# Reading the interface of a nanobody designed against YgiN

The target is YgiN, a bacterial quinol monooxygenase.

Target sequence: MGRVVIACYAPRAGREEELHHLAREHVPRLRAEGLVTGREPIISVATDGTVVEVFEWVSEAAIAAAHESAAVRAMWDEFERVSTYVPIGSLTEAARLFSEFAPLPSVSATPPPGHE

Starting nanobody: QVQLQESGGGLVQAGGSLRLSCAASGTIAGNPIMGWYRQAPGKERELVASISNIGVIDYADSVKGRFTISRDNAKNTVYLQMNSLKPEDTAVYYCAVTRAIPGYANPPPDYWGQGTQVTVSS

The two are predicted to dock like this:
């Protein structure tokens, strides 16, 4: 029924923060289209900066519907400008008995004014 | 849009070889996957081989070791070298371009060629 997937996004040089922002919004935007389950994604970062996202599509039909959605395609155009898609197996962590990644940092509240 | 021009199909005896080419023209977004599909009479169209813009390759089990896919990114051209052909390989072969989609292992192609007939005789 559902499909759990692992997607890996290698950031283009200098585009890491843009990629992190897009990754945080990915599942919420798919959920707004009814395309993913209520399961929260797991978003992490490999040592080489590659963002690793684990999330769950509602069904294979939902994946096909995403392919036809203008809003979803526009979001993926943004991903493609800031990153390339790479296989999980290309990551050093994936060759270890247990793959270990750092969590993607949460977006903080507006910080206090800077101290000089 | 993207237009795909296939060449190299034909009639060949079992054990023989063919090389298919597919040149893509037009604007291809992002991270295209190029590949070959085939459809035998009465069967569904199936993936034969695909190759991403960074060189990630996938083959159908039935062709592993016999077929080799390659691409020339500068020419937007994908090739399928088919060796040790069998009568079971007889089909219409279609070039396809697929937009890579985050977290979707096998998205359907966005663009198809017209198809080229490959016939392998006994």
């Amino acid at each position: 029924m559902g499909r759990v997937v692992i997607a890996c996004y290698a950031p283009r040089a200098g585009r890491e923060e843009e990629l992190h922002h897009l990754a945080r919004e990915h599942v919420p935007r798919l959920r707004a289209e009814g395309l993913v389950t209520g399961r929260e994604p797991i978003i992490s970062v490999a040592t080489d900066g590659t963002v690793v996202e684990v999330f769950e599509w509602v069904s294979e039909a939902a994946i096909a519907a995403a392919h036809e959605s203008a809003a979803v395609r526009a979001m993926w155009d943004e991903f493609e400008r800031v990153s390339t898609y790479v296989p999980i197996g290309s990551l050093t962590e994936a060759a270890r008995l247990f793959s270990e990644f750092a969590p993607l940092p949460s977006v903080s509240a507006t910080p206090p004014p800077g101290h000089e | 849009q993207v237009q795909l021009q296939e060449s190299g199909g034909g009639l060949v005896q079992a054990g023989g070889s063919l090389r298919l080419s597919c040149a893509a023209s037009g604007t291809i977004a992002g991270n295209p996957i190029m590949g070959w599909y085939r459809q035998a009479p009465g069967k569904e169209r199936e993936l034969v081989a695909s190759i991403s813009n960074i060189g990630v390759i996938d083959y159908a089990d039935s062709v592993k070791g016999r077929f080799t896919i390659s691409r020339d990114n500068a020419k937007n051209t994908v090739y399928l070298q088919m060796n040790s052909l069998k009568p079971e390989d007889t089909a219409v072969y279609y070039c396809a371009v697929t937009r890579a989609i985050p977290g979707y292992a096998n998205p359907p192609p966005d663009y198809w060629g017209q198809g080229t007939q490959v016939t392998v005789s006994s």

The site combines target helices carrying Ile63, His67, Arg73, Trp76, Asp77 and Glu80, strands carrying Tyr9, Trp57 and Tyr85, and a loop with Val86 and Pro87. The nanobody meets it mostly through CDR3, with help from CDR1 and CDR2.

None of these nanobodies was made or assayed, so all structures and binding effects are predictions. Every mutation is in the nanobody, numbered sequentially rather than by an antibody scheme. Each variant is built on and compared with the working design, the best one so far.

## 1. Proline 102 to methionine

Predicted affinity falls. In CDR3, Pro102 nestles among the target's aromatic Tyr9, Trp76 and Tyr85. With methionine, the model cannot place the nanobody reliably. A long, flexible chain may be a poor substitute for a compact ring here.

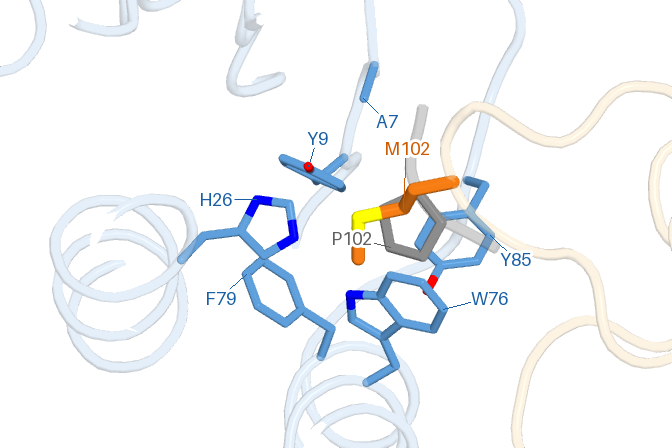
Proline 102 to methionine near target Tyr9, Trp76 and Tyr85, with the old side chain gray, the new one orange and target residues blue. In every panel, a dashed line is a polar contact in that particular model; the text follows the consensus of the predictions, so the two can differ.

## 2. Isoleucine 54 to leucine

This variant is expected to be a weaker binder. Ile54, in CDR2, rests against the target's Val86, while the leucine version has no dependable binding geometry. The two residues are equal in size and similarly hydrophobic, so shape is the likelier cause.

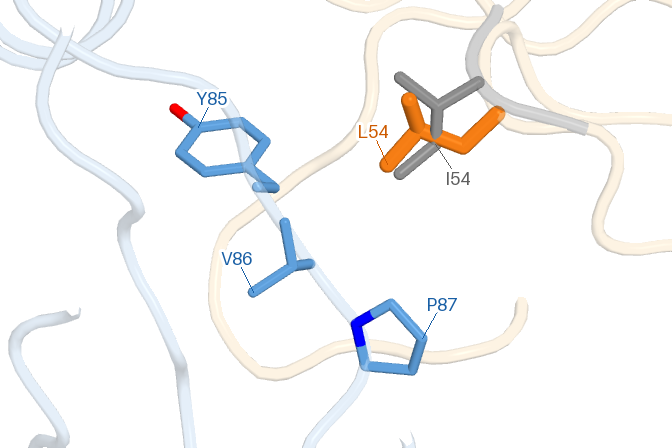
Isoleucine 54 to leucine beside target Tyr85, Val86 and Pro87.

## 3. Alanine 29 to valine

Predicted affinity is essentially unchanged, and alanine stays. This CDR1 residue only grazes the target's Glu80, and valine brushes Asp77 as well. Extra hydrocarbon presumably has little to offer these acidic neighbors.

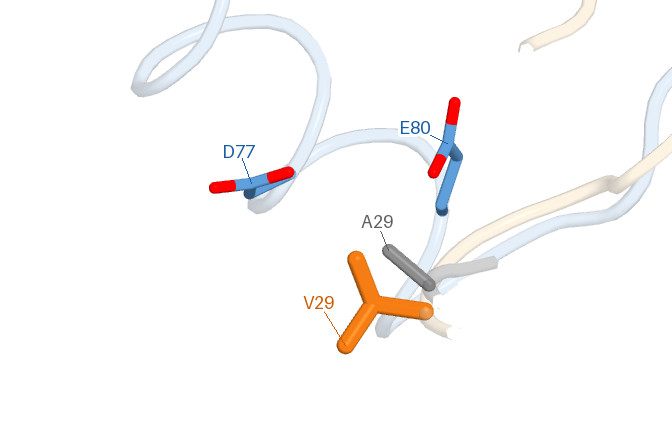
Alanine 29 to valine near target Asp77 and Glu80.

## 4. Glycine 103 to isoleucine and proline 107 to isoleucine

The pair underperforms in silico. Both sit in CDR3, where Gly103 lies lightly against the target's Val5, Ala7, Phe55 and Trp57, and Pro107 skims its His67. The mutant's placement is uncertain. Crowding at 103 or lost rigidity at 107 could be responsible, and this variant cannot separate them.

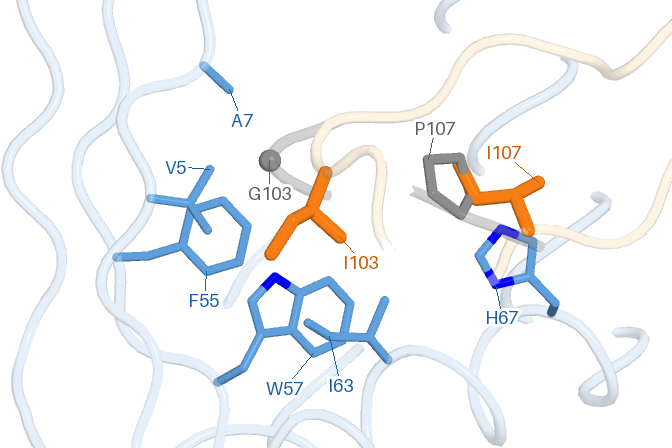
Glycine 103 and proline 107, each changed to isoleucine, with target Val5, Ala7, Phe55, Trp57, Ile63 and His67.

## 5. Valine 56 to phenylalanine and proline 102 to phenylalanine

Predicted affinity decreases. Val56, in CDR2, normally leans on the target's Pro87, and Pro102 occupies the aromatic pocket. With both enlarged, no convincing complex emerges. Either ring might be too bulky.

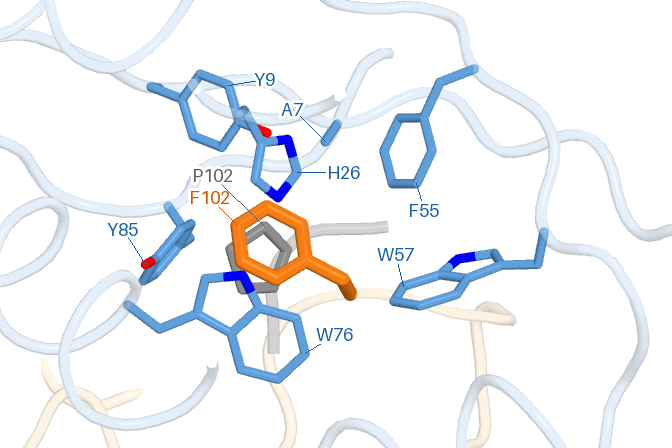
Proline 102 to phenylalanine among target Tyr9, Phe55, Trp57, Trp76 and Tyr85.

## 6. Glycine 103 to histidine

The result is a weaker predicted binder. Glycine's light contact with the target's strands gives way to an unresolved docking arrangement. This time the mutation is alone, suggesting that position 103 needs glycine's small size or its backbone freedom.

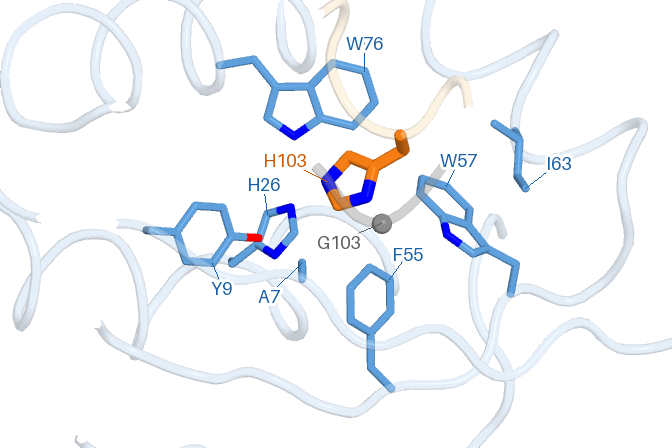
Glycine 103 to histidine near target Ala7, Phe55, Trp57 and Ile63.

## 7. Isoleucine 101 to valine

Predicted affinity holds level, so the mutation is not adopted. Ile101, in CDR3, touches the target's His67 and Trp76, while the shorter valine keeps only Trp76. The His67 contact from this position appears dispensable.

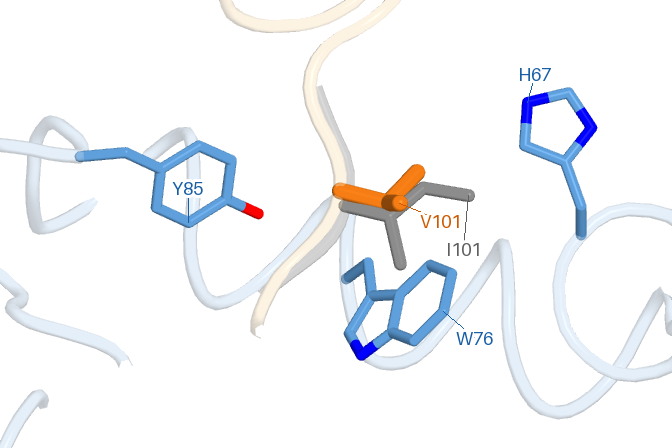
Isoleucine 101 to valine with target His67, Trp76 and Tyr85.

## 8. Isoleucine 54 to valine

Predicted affinity rises, and Val54 enters the working design. Isoleucine's packing against the target's Val86 is replaced by a glancing contact with its Tyr85. Less contact does not explain the gain, though valine does retain the branching next to the backbone that leucine lacks.

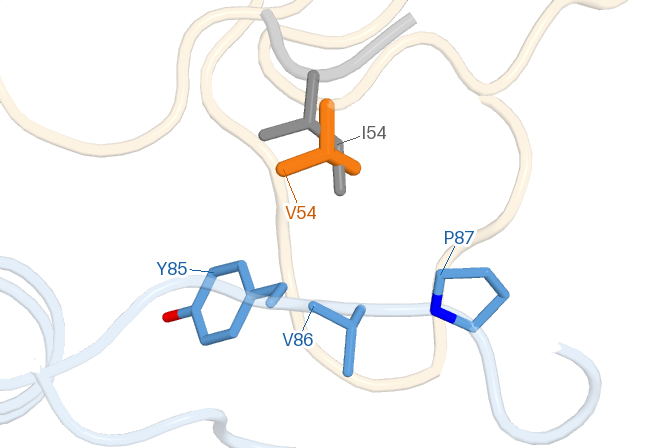
Isoleucine 54 to valine beside target Tyr85, Val86 and Pro87.

## 9. Proline 102 to methionine, with Val54 present

Once again, methionine underperforms in silico. Proline here sits against the target's Trp76 and Tyr85, and replacing it leaves the binding mode unsettled. The change in CDR2 does not rescue this mutation.

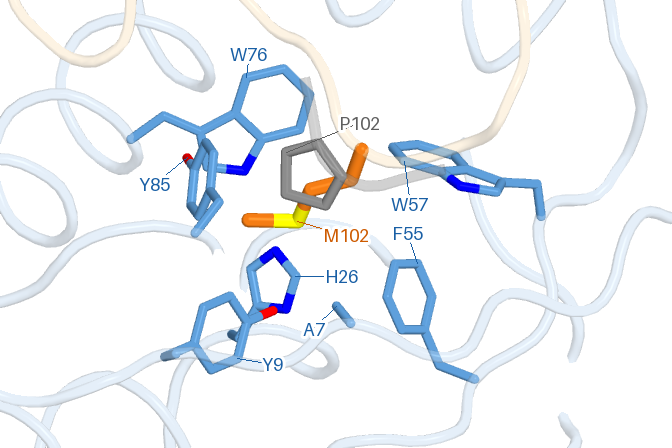
Proline 102 to methionine among target Tyr9, His26, Trp76 and Tyr85.

## 10. Isoleucine 101 to valine, with Val54 present

The variant performs about the same in silico, and isoleucine stays for now. Both side chains reach the target's His67 and Trp76. The nanobody's Pro102 picks up target Phe55, and its Pro108 picks up target His67, but these additions bring no clear benefit.

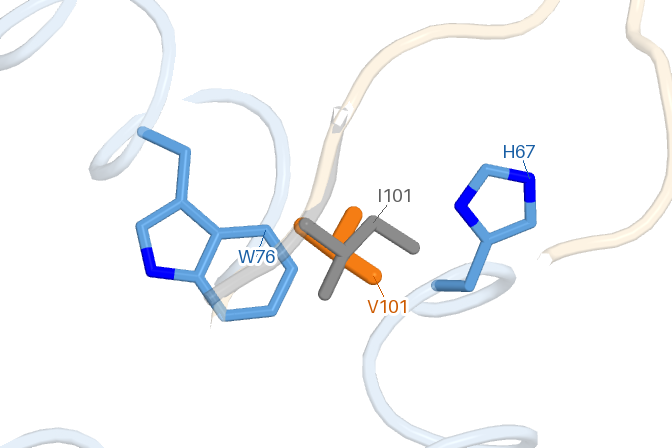
Isoleucine 101 to valine between target His67 and Trp76.

## 11. Isoleucine 101 to valine and tyrosine 104 to aspartate

Predicted affinity increases, and both mutations are carried forward. Val101 preserves isoleucine's contacts. Further along CDR3, Asp104 still lies against the target's Ile63, as tyrosine did, and adds a hydrogen bond to its His67. A carboxylate is a natural partner for a histidine NH.

The surrounding loop also engages more. Arg99 meets target Trp76, Pro102 reaches target Phe79, and the Gly103 backbone hydrogen-bonds to target Trp57. Since valine alone was neutral in variant 10, aspartate probably drives the gain, although it is never tried without valine.

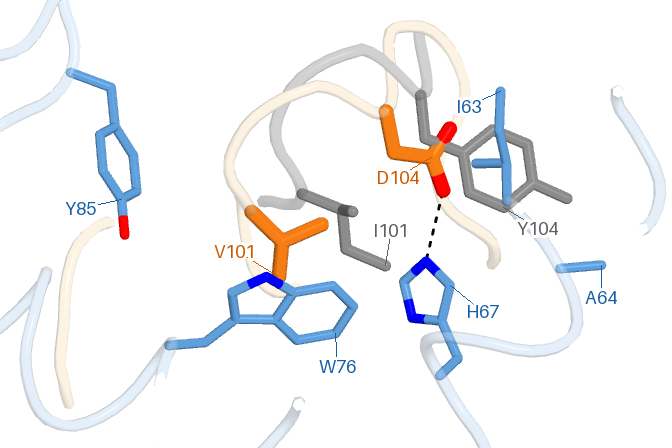
Isoleucine 101 to valine and tyrosine 104 to aspartate, with target Ile63, His67 and Trp76.

## 12. Proline 32 to asparagine

Predicted affinity rises sharply, and Asn32 joins the working design. Neither residue at this CDR1 position makes lasting contact with the target. Its neighbors change instead: the backbones of Gly30 and Asn31, and the Asn31 side chain, now hydrogen-bond to the target's Glu80. Meanwhile, the nanobody's Arg99 gives up its salt bridge to Glu80, and Val101 leaves target His67.

Proline restricts backbone angles, so removing it plausibly lets CDR1 turn its hydrogen-bond donors toward the carboxylate. Whether asparagine in particular is needed remains open.

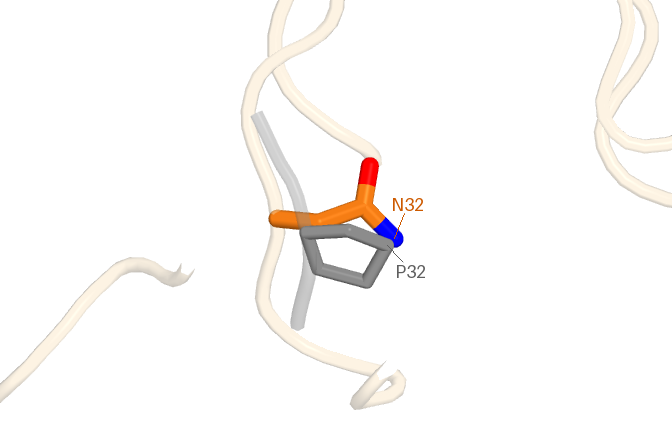
Proline 32 to asparagine, with no target residue near enough to be drawn.

## 13. Asparagine 31 to serine

This is expected to be a much weaker binder. In CDR1, Asn31 hydrogen-bonds to the target's Glu80 and to the backbone of its Ser83 and Tyr85, while lying against Thr84. Serine keeps some packing with Glu80 and Tyr85 but none of those bonds. It is probably too short, and it lacks the amide that can bridge these partners.

The nanobody's Arg99 regains the Glu80 salt bridge while losing its bond to the target's Trp76 backbone, an exchange that does not offset the damage.

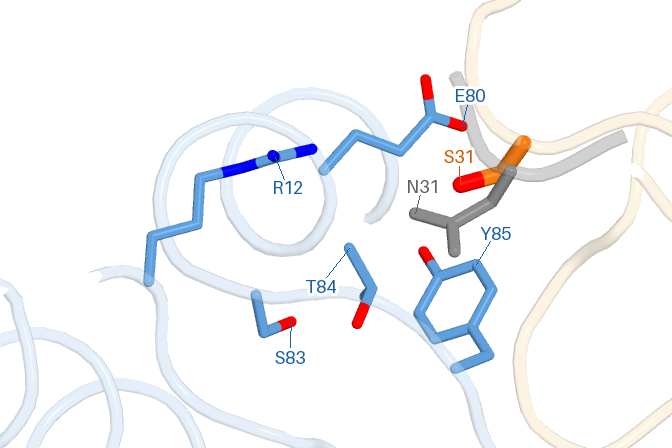
Asparagine 31 to serine with target Glu80, Ser83, Thr84 and Tyr85.

## 14. Valine 56 to leucine and glycine 103 to arginine

Predicted affinity falls steeply. Leu56 stays against the target's Pro87, as valine did. Arg103 loses glycine's backbone bond to target Trp57, instead lying along target Ile63 and His67 and hydrogen-bonding to the latter. The nanobody's Asp104 loses its own bond to His67, and Pro102 leaves target Phe79.

Arginine looks the likelier culprit, consistent with the earlier trouble at 103, but a contribution from leucine cannot be excluded.

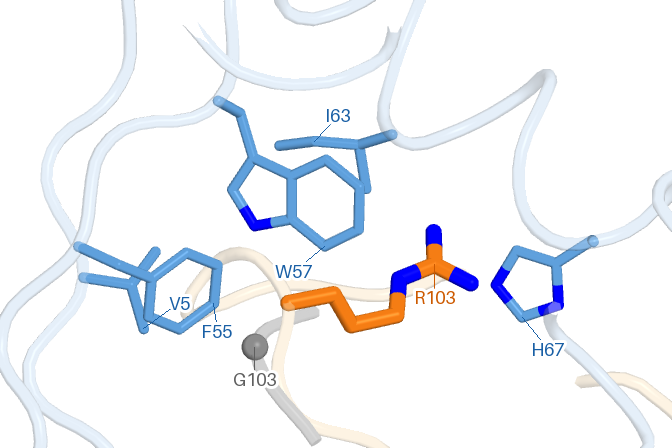
Glycine 103 to arginine near target Phe55, Trp57, Ile63 and His67.

## 15. Valine 54 to tyrosine

Predicted affinity hardly moves, and valine is retained. Valine only skirts the target from Thr84 to Pro87, whereas tyrosine lies against its Val86, Pro87 and Ser90. A large residue can apparently fit here, so size alone does not explain this position, and more contact brings no predicted advantage.

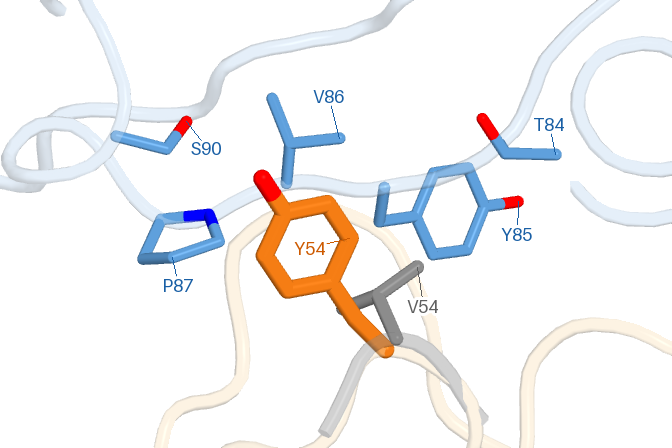
Valine 54 to tyrosine alongside target Val86, Pro87 and Ser90.

## 16. Proline 102 to glutamate and aspartate 104 to tryptophan

The combination underperforms in silico. Glu102 hydrogen-bonds to the target's Tyr9, His26 and Trp76, and through its backbone to Trp57, but gives up proline's packing with Phe79 and Tyr85. Trp104 covers the target's Ile63, Ala64 and His67 without aspartate's hydrogen bond.

Elsewhere, the nanobody's Asn31 lets go of target Glu80 and, along with Asn53, bonds to target Thr84, while Arg99 returns to Glu80. The cost could come from burying a charge, losing the His67 bond or disturbing CDR1, and neither mutation can be singled out.

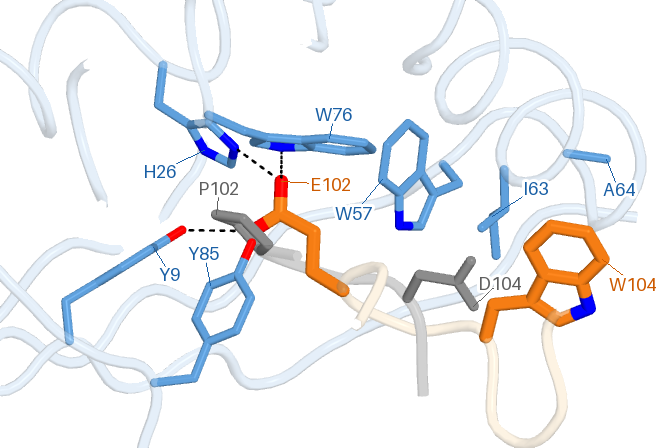
Proline 102 to glutamate and aspartate 104 to tryptophan, with target Tyr9, His26, Trp57, Ile63, Ala64 and Trp76.

## 17. Proline 102 to leucine

Predicted affinity stays comparable, and proline remains. Leucine keeps the target's Tyr9, Phe79 and Tyr85, adds His26, and swaps packing on Trp76 for a backbone hydrogen bond. The nanobody's Arg99 also moves away from the like-charged target Arg73. In this background, at least, the pocket accepts a branched hydrophobic residue, so proline's ring is not essential.

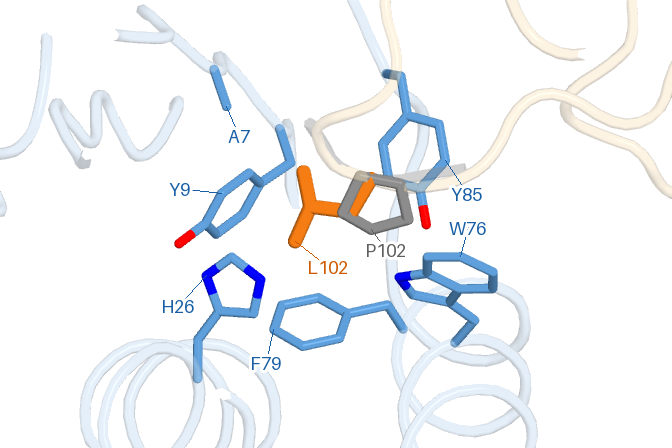
Proline 102 to leucine among target Tyr9, His26, Trp76, Phe79 and Tyr85.

## The final design and what the target favors

The best design overall is variant 12, which carries Asn32, Val54, Val101 and Asp104. Its interface is modelled with confidence, and its predicted affinity is far above that of the starting nanobody.

Final nanobody: QVQLQESGGGLVQAGGSLRLSCAASGTIAGNNIMGWYRQAPGKERELVASISNVGVIDYADSVKGRFTISRDNAKNTVYLQMNSLKPEDTAVYYCAVTRAVPGDANPPPDYWGQGTQVTVSS

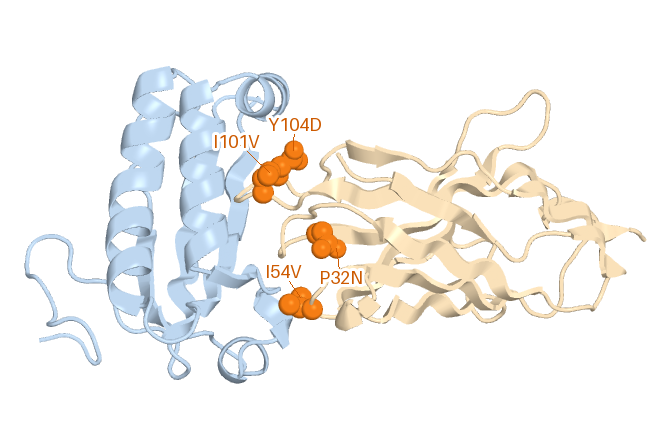
The whole final complex, with the target pale blue, the nanobody pale orange and the side chains that differ from the start as orange spheres.

In CDR1, the predictions favor asparagine at 31, linking the target's Glu80 to the backbone of its Ser83 and Tyr85. They also favor asparagine over proline at 32, apparently because it lets the loop make these bonds.

In CDR3, they favor valine or isoleucine at 101 against target Trp76, and proline or leucine at 102 in the aromatic pocket. Glycine suits 103, with its backbone bonded to target Trp57, and aspartate suits 104, facing target His67. Arg99 forms a salt bridge with target Asp77 and Ala100 rests on target Tyr85, though neither is varied.

In CDR2, valine or tyrosine serves at 54. Valine stays at 56 against target Pro87, where replacements are only tried alongside other mutations.

The predictions argue against serine at 31, leucine at 54, methionine at 102 and bulky side chains at 103. They also discourage adding contact for its own sake, especially when it displaces the hydrogen bonds to the target's Glu80, Trp57 or His67.